Client: These are the two sequences I'm starting from.
Target, thioredoxin: MKVTVQLFTAKWCGPCKIYKPLVRKLMKDSNAKFEEFDADEDDEAFRKLNVKNVPTLIVFNDGVQAASVIGAVRKAELLDKLGEWHVFDDS
Starting binder: GEEEKEERRKKAIETLKEFINDLKKIYEYRKKGKKYKDKKKYASEGQSFEELYYAGIEFAEDNGVTEKDIEKIKKLLEKLVKLEKELLKNQ

Here is the predicted structure of the unmutated complex.
């Protein structure tokens, strides 16, 4: 199973500024594909997935959207959701 | 080593200053009955300042910010949380 994590943020987004480093750090411990998109530079990516809020994190399993996390959630909640969706599996 | 830890700590403090300043901007917009960055089409307004307080403090702790600096950050964020709560009482 291929797992992809996409993080949607913006330069003007205060919560994004503390969330991006957290997500990046956690994704270093994962074999999942990790992509970051910026609201001012990657408008097409936002439109394709109907992303209305930043920060938003979306998990895909084999190209199909499996989960989303809206907002800058705390580390424990983020870890729990990412683990639930196999982001840290060894495959 | 020690130089990398100090650089991470310094960068974290700068990030927290930006985060706090952005929350102040969000508060001022909400006080006027406007959405912050309405013209950008993507909202970052769905989280309470209390939720963001805990996320911000966790970020500071995870990035080695000293206890003295964390106390300063707490006071600034607590002021914003209180302001938001007062604003919601008047709606």
């Amino acid at each position: 199973m291929k797992v992809t994590v996409q993080l949607f943020t913006a330069k003007w987004c205060g919560p994004c500024k503390i969330y991006k480093p957290l997500v990046r750090k956690l994704m270093k411990d994962s074999n999942a594909k990790f992509e970051e998109f910026d609201a001012d530079e990657d408008d097409e990516a936002f439109r394709k997935l109907n992303v209305k809020n930043v920060p938003t994190l979306i998990v895909f399993n084999d190209g199909v959207q499996a989960a989303s996390v809206i907002g800058a959630v705390r580390k424990a909640e983020l870890l729990d959701k990412l683990g639930e969706w196999h982001v840290f599996d060894d495959s | 080593g020690e130089e990398e830890k100090e650089e991470r700590r310094k960068k974290a403090i700068e990030t927290l200053k930006e985060f706090i300043n952005d929350l102040k901007k969000i508060y001022e917009y909400r006080k006027k009955g406007k959405k912050y960055k309405d013209k950008k089409k993507y909202a970052s307004e769905g989280q309470s300042f209390e939720e963001l307080y805990y996320a911000g403090i966790e970020f500071a702790e995870d990035n080695g910010v000293t206890e003295k600096d964390i106390e300063k950050i707490k006071k600034l964020l607590e002021k914003l949380v209180k302001l938001e709560k007062e604003l919601l009482k008047n709606q």
What does the site look like?

Consultant: Thioredoxin is a small redox protein, and the site surrounds its active-site motif, Trp12-Cys13-Gly14-Pro15-Cys16. On the target, Ile18, Pro21 and Leu22 offer a nonpolar helix face, loops around Val54 and Ala72 flank it, and Lys17, Lys25, Arg74 and Lys75 add positive charge. The binder meets this with two helices and the loop between them. The structures and the effects on binding are all model estimates, and no experiment has tested them.

Client: Gln47, in the binder's loop, lies against the target's Gly71 and Ala72 and hydrogen-bonds to the backbone of Ala72. Can I order Gln47Trp without worrying about losing binding?

Consultant: No, binding is predicted to drop, so the reference stays as it is. Trp47 still rests on the target's Ala72 but loses Gly71 and the hydrogen bond, and binder Glu58 lets go of target Lys75. The missing hydrogen bond is a plausible cause.

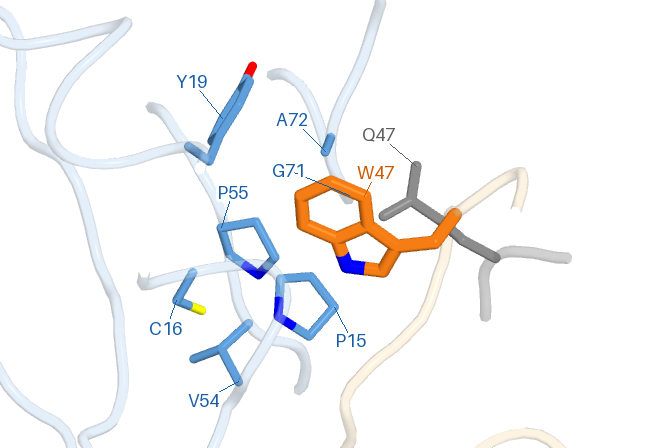
Close-up of Gln47Trp, with the old side chain in gray, the new one in orange and target residues including Pro15, Gly71 and Ala72 in blue. In every panel, a dashed line is a polar contact in that particular model; the text counts only contacts that most of the models share.

Client: Phe59, on the binder's helix 2, sits against the target's Ile18 and Pro21. Would the Phe59Leu variant be preferred over the reference for engaging the target?

Consultant: No, the reference is predicted to bind far better and is kept. Leu59 touches the same two target residues, so the contacts alone don't explain so large a loss. Leucine is smaller and lacks the aromatic ring, which may leave this nonpolar spot less well filled.

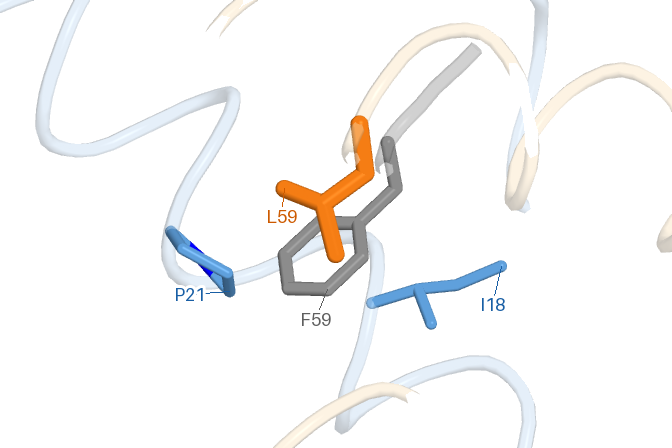
Close-up of Phe59Leu beside the target's Ile18 and Pro21.

Client: Next is Leu16Tyr + Phe19Gln + Ala55Glu. On helix 1, Leu16 grazes the target's Ile18, while Phe19 lies on Gly14, Pro15 and Ile18. On helix 2, Ala55 makes slight contact with Ile18, Ala72 and Arg74. Would this be a stronger or a weaker candidate for binding the target?

Consultant: Much weaker, by prediction, and the reference is unchanged. The model doesn't place the new side chains reliably, so their contacts can't be described. All three substitutions put more polar groups near a largely nonpolar surface, which may be the problem, but the result can't be pinned on any one of them.

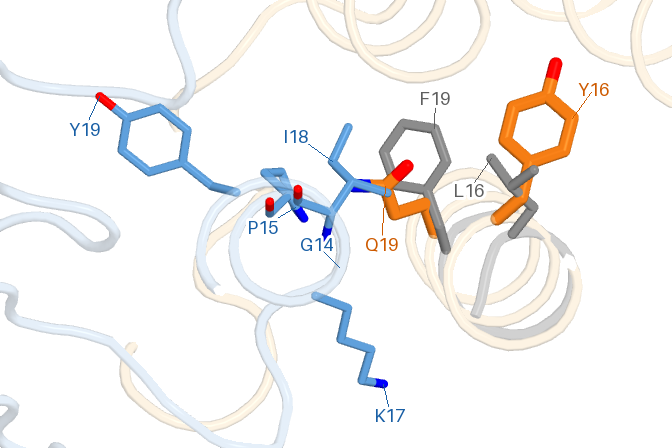
Close-up of Phe19Gln and Leu16Tyr, the variant laid onto the earlier design's pose, near the target's Gly14, Pro15 and Ile18.

Client: Take Ala55 by itself, then, with its slight contacts to the target's Ile18, Ala72 and Arg74. Can I order Ala55Val without worrying about losing binding?

Consultant: Yes, binding is predicted to improve, and Val55 carries forward into the reference. It now sits firmly against the target's Ile18, Ala72, Val73 and Arg74. Elsewhere, binder Glu18 gains a salt bridge with target Lys17. The larger nonpolar side chain probably covers this patch better than alanine does.

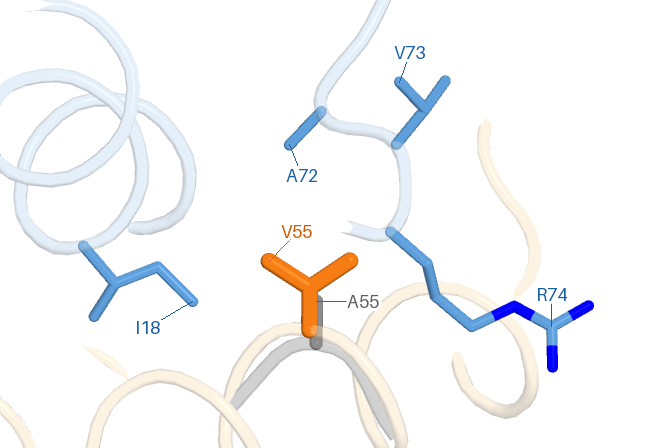
Close-up of Ala55Val beside the target's Ile18, Ala72, Val73 and Arg74.

Client: One turn earlier on helix 2, Tyr54 lies against the target's Arg74. Would the Tyr54Gln variant be preferred over the reference for engaging the target?

Consultant: No; neither is predicted to bind better, and the reference stays. Gln54 keeps the contact with Arg74, though the binder's Ser44 and Glu45 lose hydrogen bonds to target Val54 and Asn53. An aromatic ring seems not to be essential here.

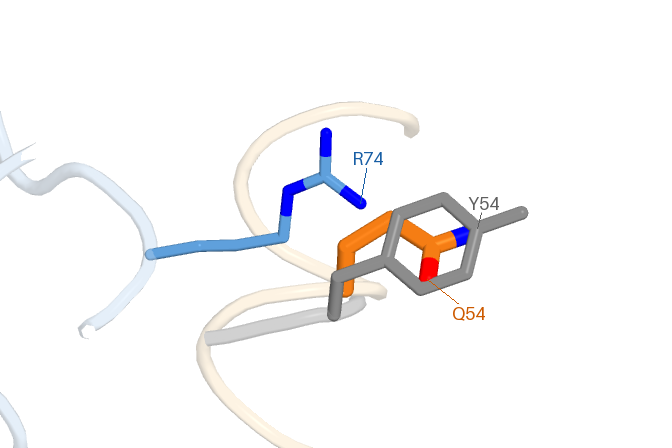
Close-up of Tyr54Gln beside the target's Arg74.

Client: Back to Gln47, which touches the target's Gly71 and Ala72 and hydrogen-bonds to the Ala72 backbone. Would the Gln47Ser variant be a stronger or a weaker candidate for binding the target?

Consultant: Neither; it is predicted to be about equivalent, so the reference keeps Gln47. Ser47 gives up the packing but retains the hydrogen bond to Ala72. Set beside the tryptophan result, this suggests that the hydrogen bond matters more here than bulk.

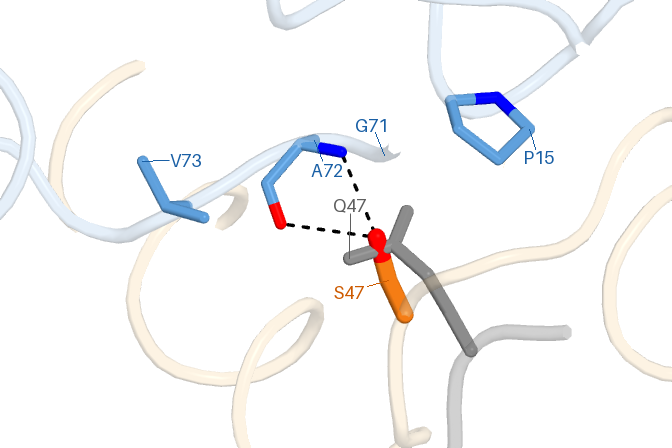
Close-up of Gln47Ser near the target's Pro15, Gly71, Ala72 and Val73.

Client: Ser44, in the loop, rests on the target's Trp12 and Cys13 and hydrogen-bonds to the backbone of Val54. Can I order Ser44Val without worrying about losing binding?

Consultant: Yes, the prediction is for better binding, and Val44 joins the reference. It gives up the hydrogen bond, keeps Trp12 and Cys13, and adds the target's Pro15. Nearby, binder Glu45 now pairs backbone to backbone with target Val54. A nonpolar side chain probably suits these neighbors better than serine's hydroxyl.

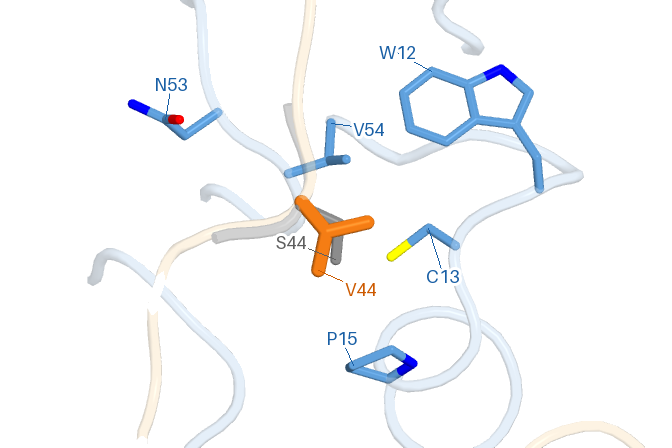
Close-up of Ser44Val near the target's Trp12, Cys13, Pro15, Asn53 and Val54.

Client: On helix 1, Asp22 touches the target's Gly14, hydrogen-bonds to its backbone, and forms a salt bridge with Lys17. Would the Asp22Tyr variant be preferred over the reference for engaging the target?

Consultant: No, the reference is predicted to bind better and is retained. Tyr22 spreads over the target's Trp12, Cys13, Gly14 and Pro15, but the hydrogen bond and salt bridge are gone. The extra contact apparently doesn't repay the loss of those polar interactions.

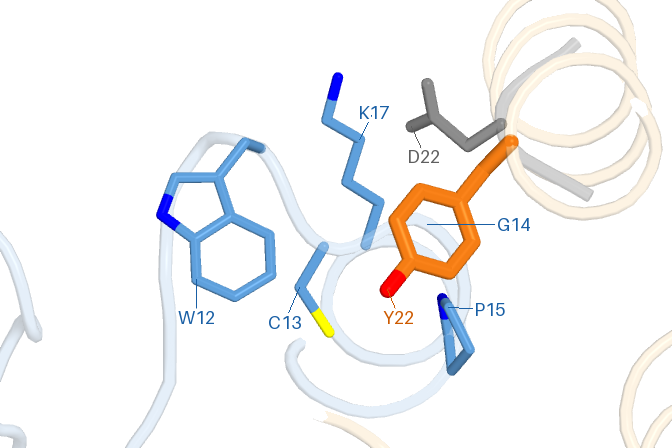
Close-up of Asp22Tyr near the target's Trp12, Cys13, Gly14, Pro15 and Lys17.

Client: What about residues away from the contact surface? Lys10 and Arg30 on helix 1 and Lys39 in the loop have no lasting contact with the target. Would Lys10Leu + Arg30Lys + Lys39Ile be a stronger or a weaker candidate for binding the target?

Consultant: Weaker, by prediction, so none of the three is adopted. The new residues don't touch the target either. Binder Lys35 loses a hydrogen bond to target Asn53, and Asp38 moves off Trp12, but these shifts don't clearly explain the drop, nor can it be assigned to one substitution.

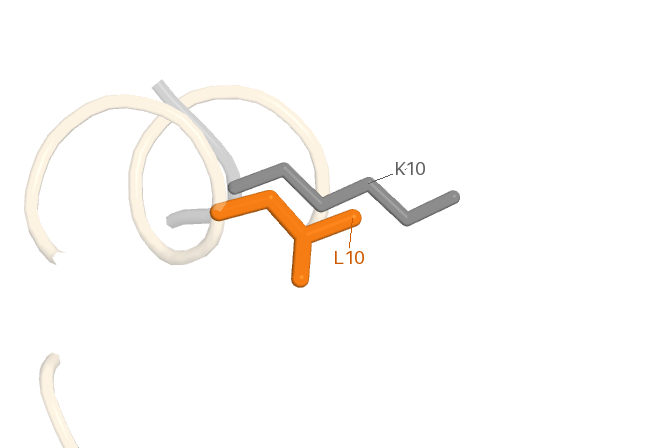
Close-up of Lys10Leu, with no target residue close enough to be drawn.

Client: Now Ala43Ser + Gln47Glu + Val55Leu. Ala43 pairs through its backbone with the target's Lys52 and Val54, Gln47 has its contacts at Gly71 and Ala72, and Val55 covers Ile18, Ala72, Val73 and Arg74. Can I order it without worrying about losing binding?

Consultant: No, binding is predicted to fall, and the reference is unchanged. Ser43 keeps the backbone pairing, and Glu47 keeps Gly71 and the hydrogen bond to Ala72. Leu55 loses the target's Ile18, which may contribute, but the three substitutions aren't separated.

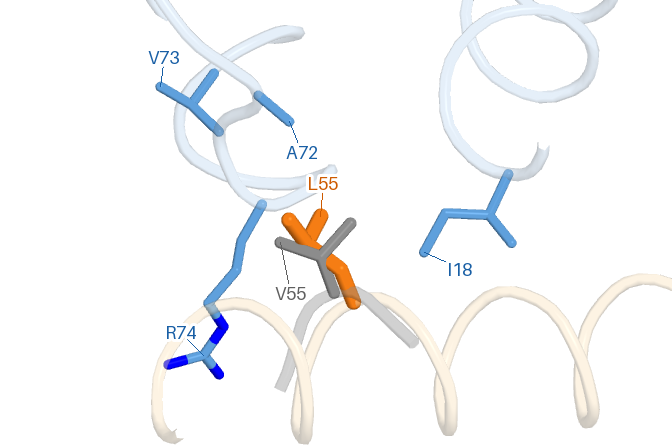
Close-up of Val55Leu beside the target's Ile18, Ala72, Val73 and Arg74.

Client: Then Phe19Val + Lys37Pro + Asp62Glu. Phe19 lies on the target's Gly14, Pro15 and Ile18, Lys37 in the loop only skims Trp12, and Asp62 on helix 2 has no lasting contact in the current reference. Would this variant be preferred over the reference for engaging the target?

Consultant: Yes, it is predicted to bind better, and all three substitutions enter the reference. Val19 keeps Gly14 and Ile18 but leaves Pro15, Pro37 settles on Trp12, and Glu62 forms a salt bridge with target Lys25. Binder Asp22 loses its salt bridge with Lys17. The new pairing of opposite charges at Lys25 may help, though no single substitution can claim the gain.

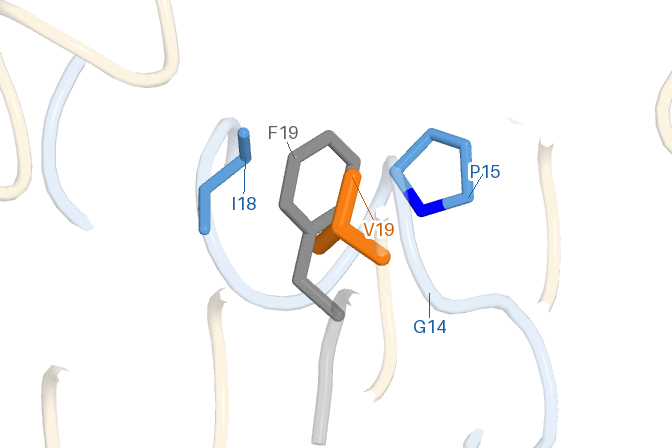
Close-up of Phe19Val near the target's Gly14, Pro15 and Ile18.

Client: Lys40, also in the loop, lies against the target's Trp12. Would the Lys40Ile variant be a stronger or a weaker candidate for binding the target?

Consultant: Neither; the two are predicted to be roughly equal, and Lys40 stays. Ile40 still rests on Trp12, while binder Tyr42 loses target Val51 and Glu45 loses Asn53. Trp12 seems to accept either side chain.

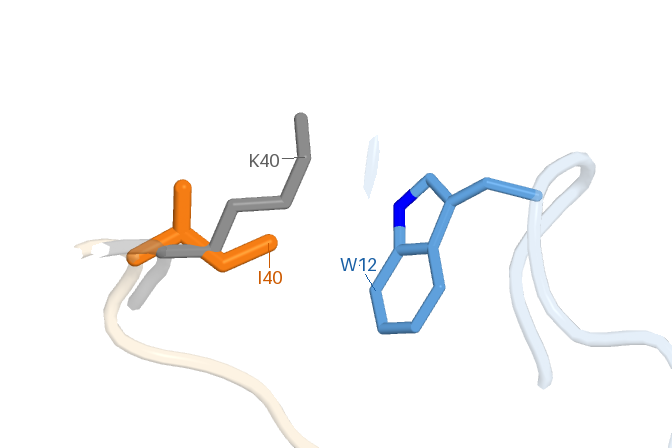
Close-up of Lys40Ile beside the target's Trp12.

Client: Consider Glu18Ala + Val44Ala + Glu62Gln. Glu18 on helix 1 forms a salt bridge with the target's Lys17, Val44 sits on Cys13, and Glu62 contacts and salt-bridges Lys25. Can I order it without worrying about losing binding?

Consultant: No, a drop in binding is predicted, and the reference stands. Ala18 touches nothing on the target, Ala44 only grazes Asn53 and Val54, and Gln62 has slight contact with Leu22 and Lys25. Losing two negative charges near lysines, along with nonpolar bulk at 44, could explain it, but their shares are unknown.

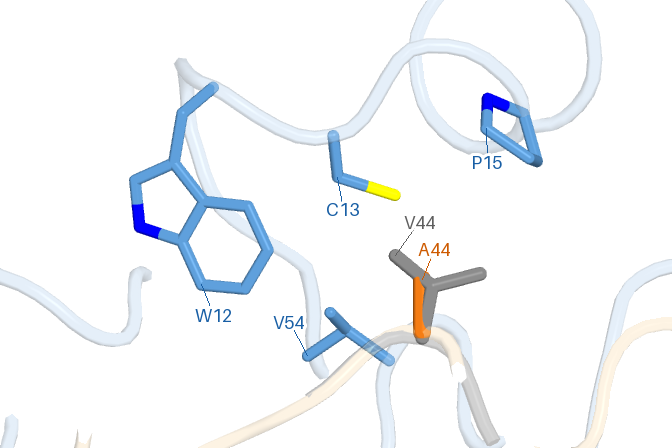
Close-up of Val44Ala near the target's Trp12, Cys13, Pro15 and Val54.

Client: Glu50, at the start of helix 2, has slight contact with the target's Arg74. Would the Glu50Arg variant be preferred over the reference for engaging the target?

Consultant: No; neither is predicted to bind better, so Glu50 remains. Arg50 has the same slight contact with Arg74. With so little contact, even reversing the charge appears to matter little.

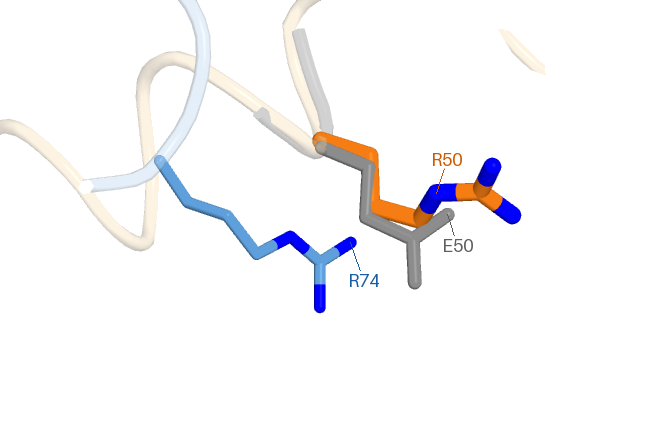
Close-up of Glu50Arg beside the target's Arg74.

Client: Next, Ala43Val + Glu45Met + Glu51Leu. Ala43 pairs by backbone with the target's Lys52 and Val54, Glu45 lies on Asn53, and Glu51 on helix 2 touches Val73 and Arg74, with a salt bridge to Arg74 and a hydrogen bond to its backbone. Would this be a stronger or a weaker candidate for binding the target?

Consultant: Far weaker, by prediction, and the reference is kept. Val43 preserves the backbone pairing, and Met45 even adds the target's Ile70 and Gly71. Leu51, however, keeps only packing against Arg74. The loss of Glu51's polar interactions is a likely contributor, though the trio doesn't isolate it.

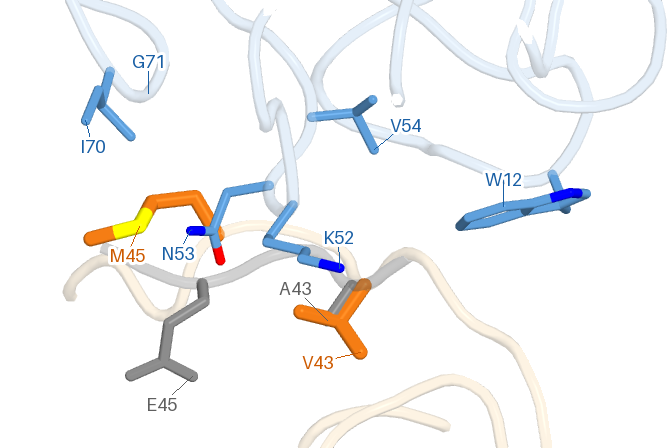
Close-up of Ala43Val and Glu45Met near the target's Trp12, Lys52, Asn53, Val54, Ile70 and Gly71.

Client: Val19 now touches the target's Gly14 and Ile18. Can I order Val19Thr without worrying about losing binding?

Consultant: Yes, binding is predicted to hold steady, but with no gain the reference keeps Val19. Thr19 retains both contacts and adds a hydrogen bond to the Gly14 backbone, while binder Glu58 loses its salt bridge with target Lys75. Threonine is close to valine in size, which may be why the swap is tolerated.

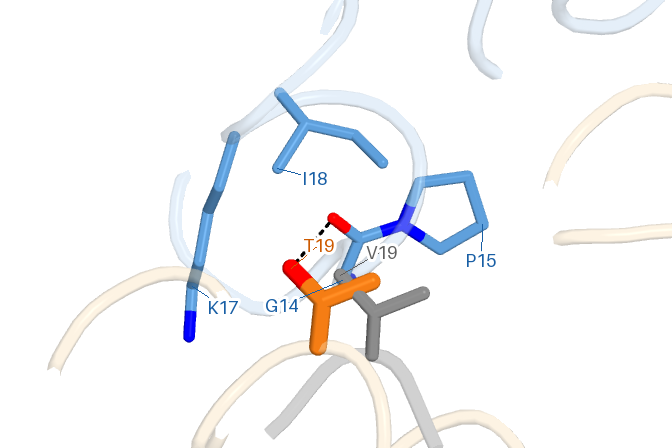
Close-up of Val19Thr near the target's Gly14, Pro15, Lys17 and Ile18.

Client: Which design comes out best overall?

Consultant: The reference as it stands, carrying Phe19Val, Lys37Pro, Ser44Val, Ala55Val and Asp62Glu. It is predicted to bind far better than the starting design, and its modeled interface is confident.
Best design: GEEEKEERRKKAIETLKEVINDLKKIYEYRKKGKKYPDKKKYAVEGQSFEELYYVGIEFAEENGVTEKDIEKIKKLLEKLVKLEKELLKNQ

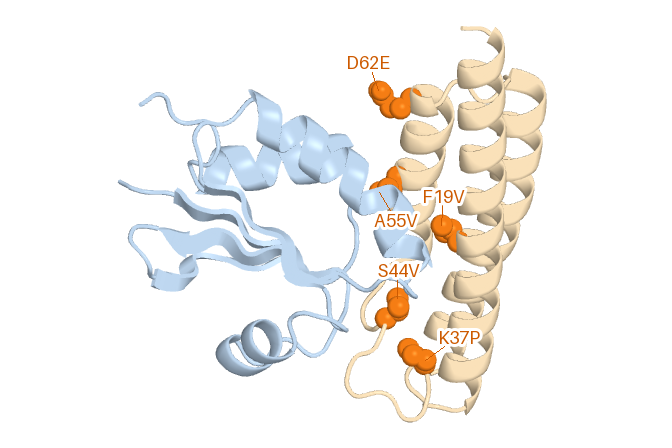
The whole final complex, target pale blue and binder pale orange, with the side chains that differ from the start as orange spheres.

Client: So what does this target want from a binder?

Consultant: The predictions favor nonpolar side chains facing the nonpolar surface: phenylalanine at 59 against the target's Ile18 and Pro21, and valine at 55 and 44, each of which helped when changed alone. Position 19 accepts valine or threonine. At 47, keep a side chain that hydrogen-bonds to the Ala72 backbone, since glutamine and serine do about equally well and tryptophan does worse.

Around the rim, they favor acids facing the target's positive charges. Asp22 outdoes tyrosine, and Glu18, Glu51 and Glu62 look worth keeping, although they were replaced only in groups. Tyr42 touches many target residues, but no substitution tests it. Positions 40, 50 and 54 look tolerant of the single changes tried.

What to avoid is trimming Phe59, trading Asp22 or Gln47 for a large aromatic, and, more tentatively, putting glutamate at 55 or removing several rim acids at once. More contact isn't enough by itself: Tyr22 gained neighbors and was still predicted to bind worse.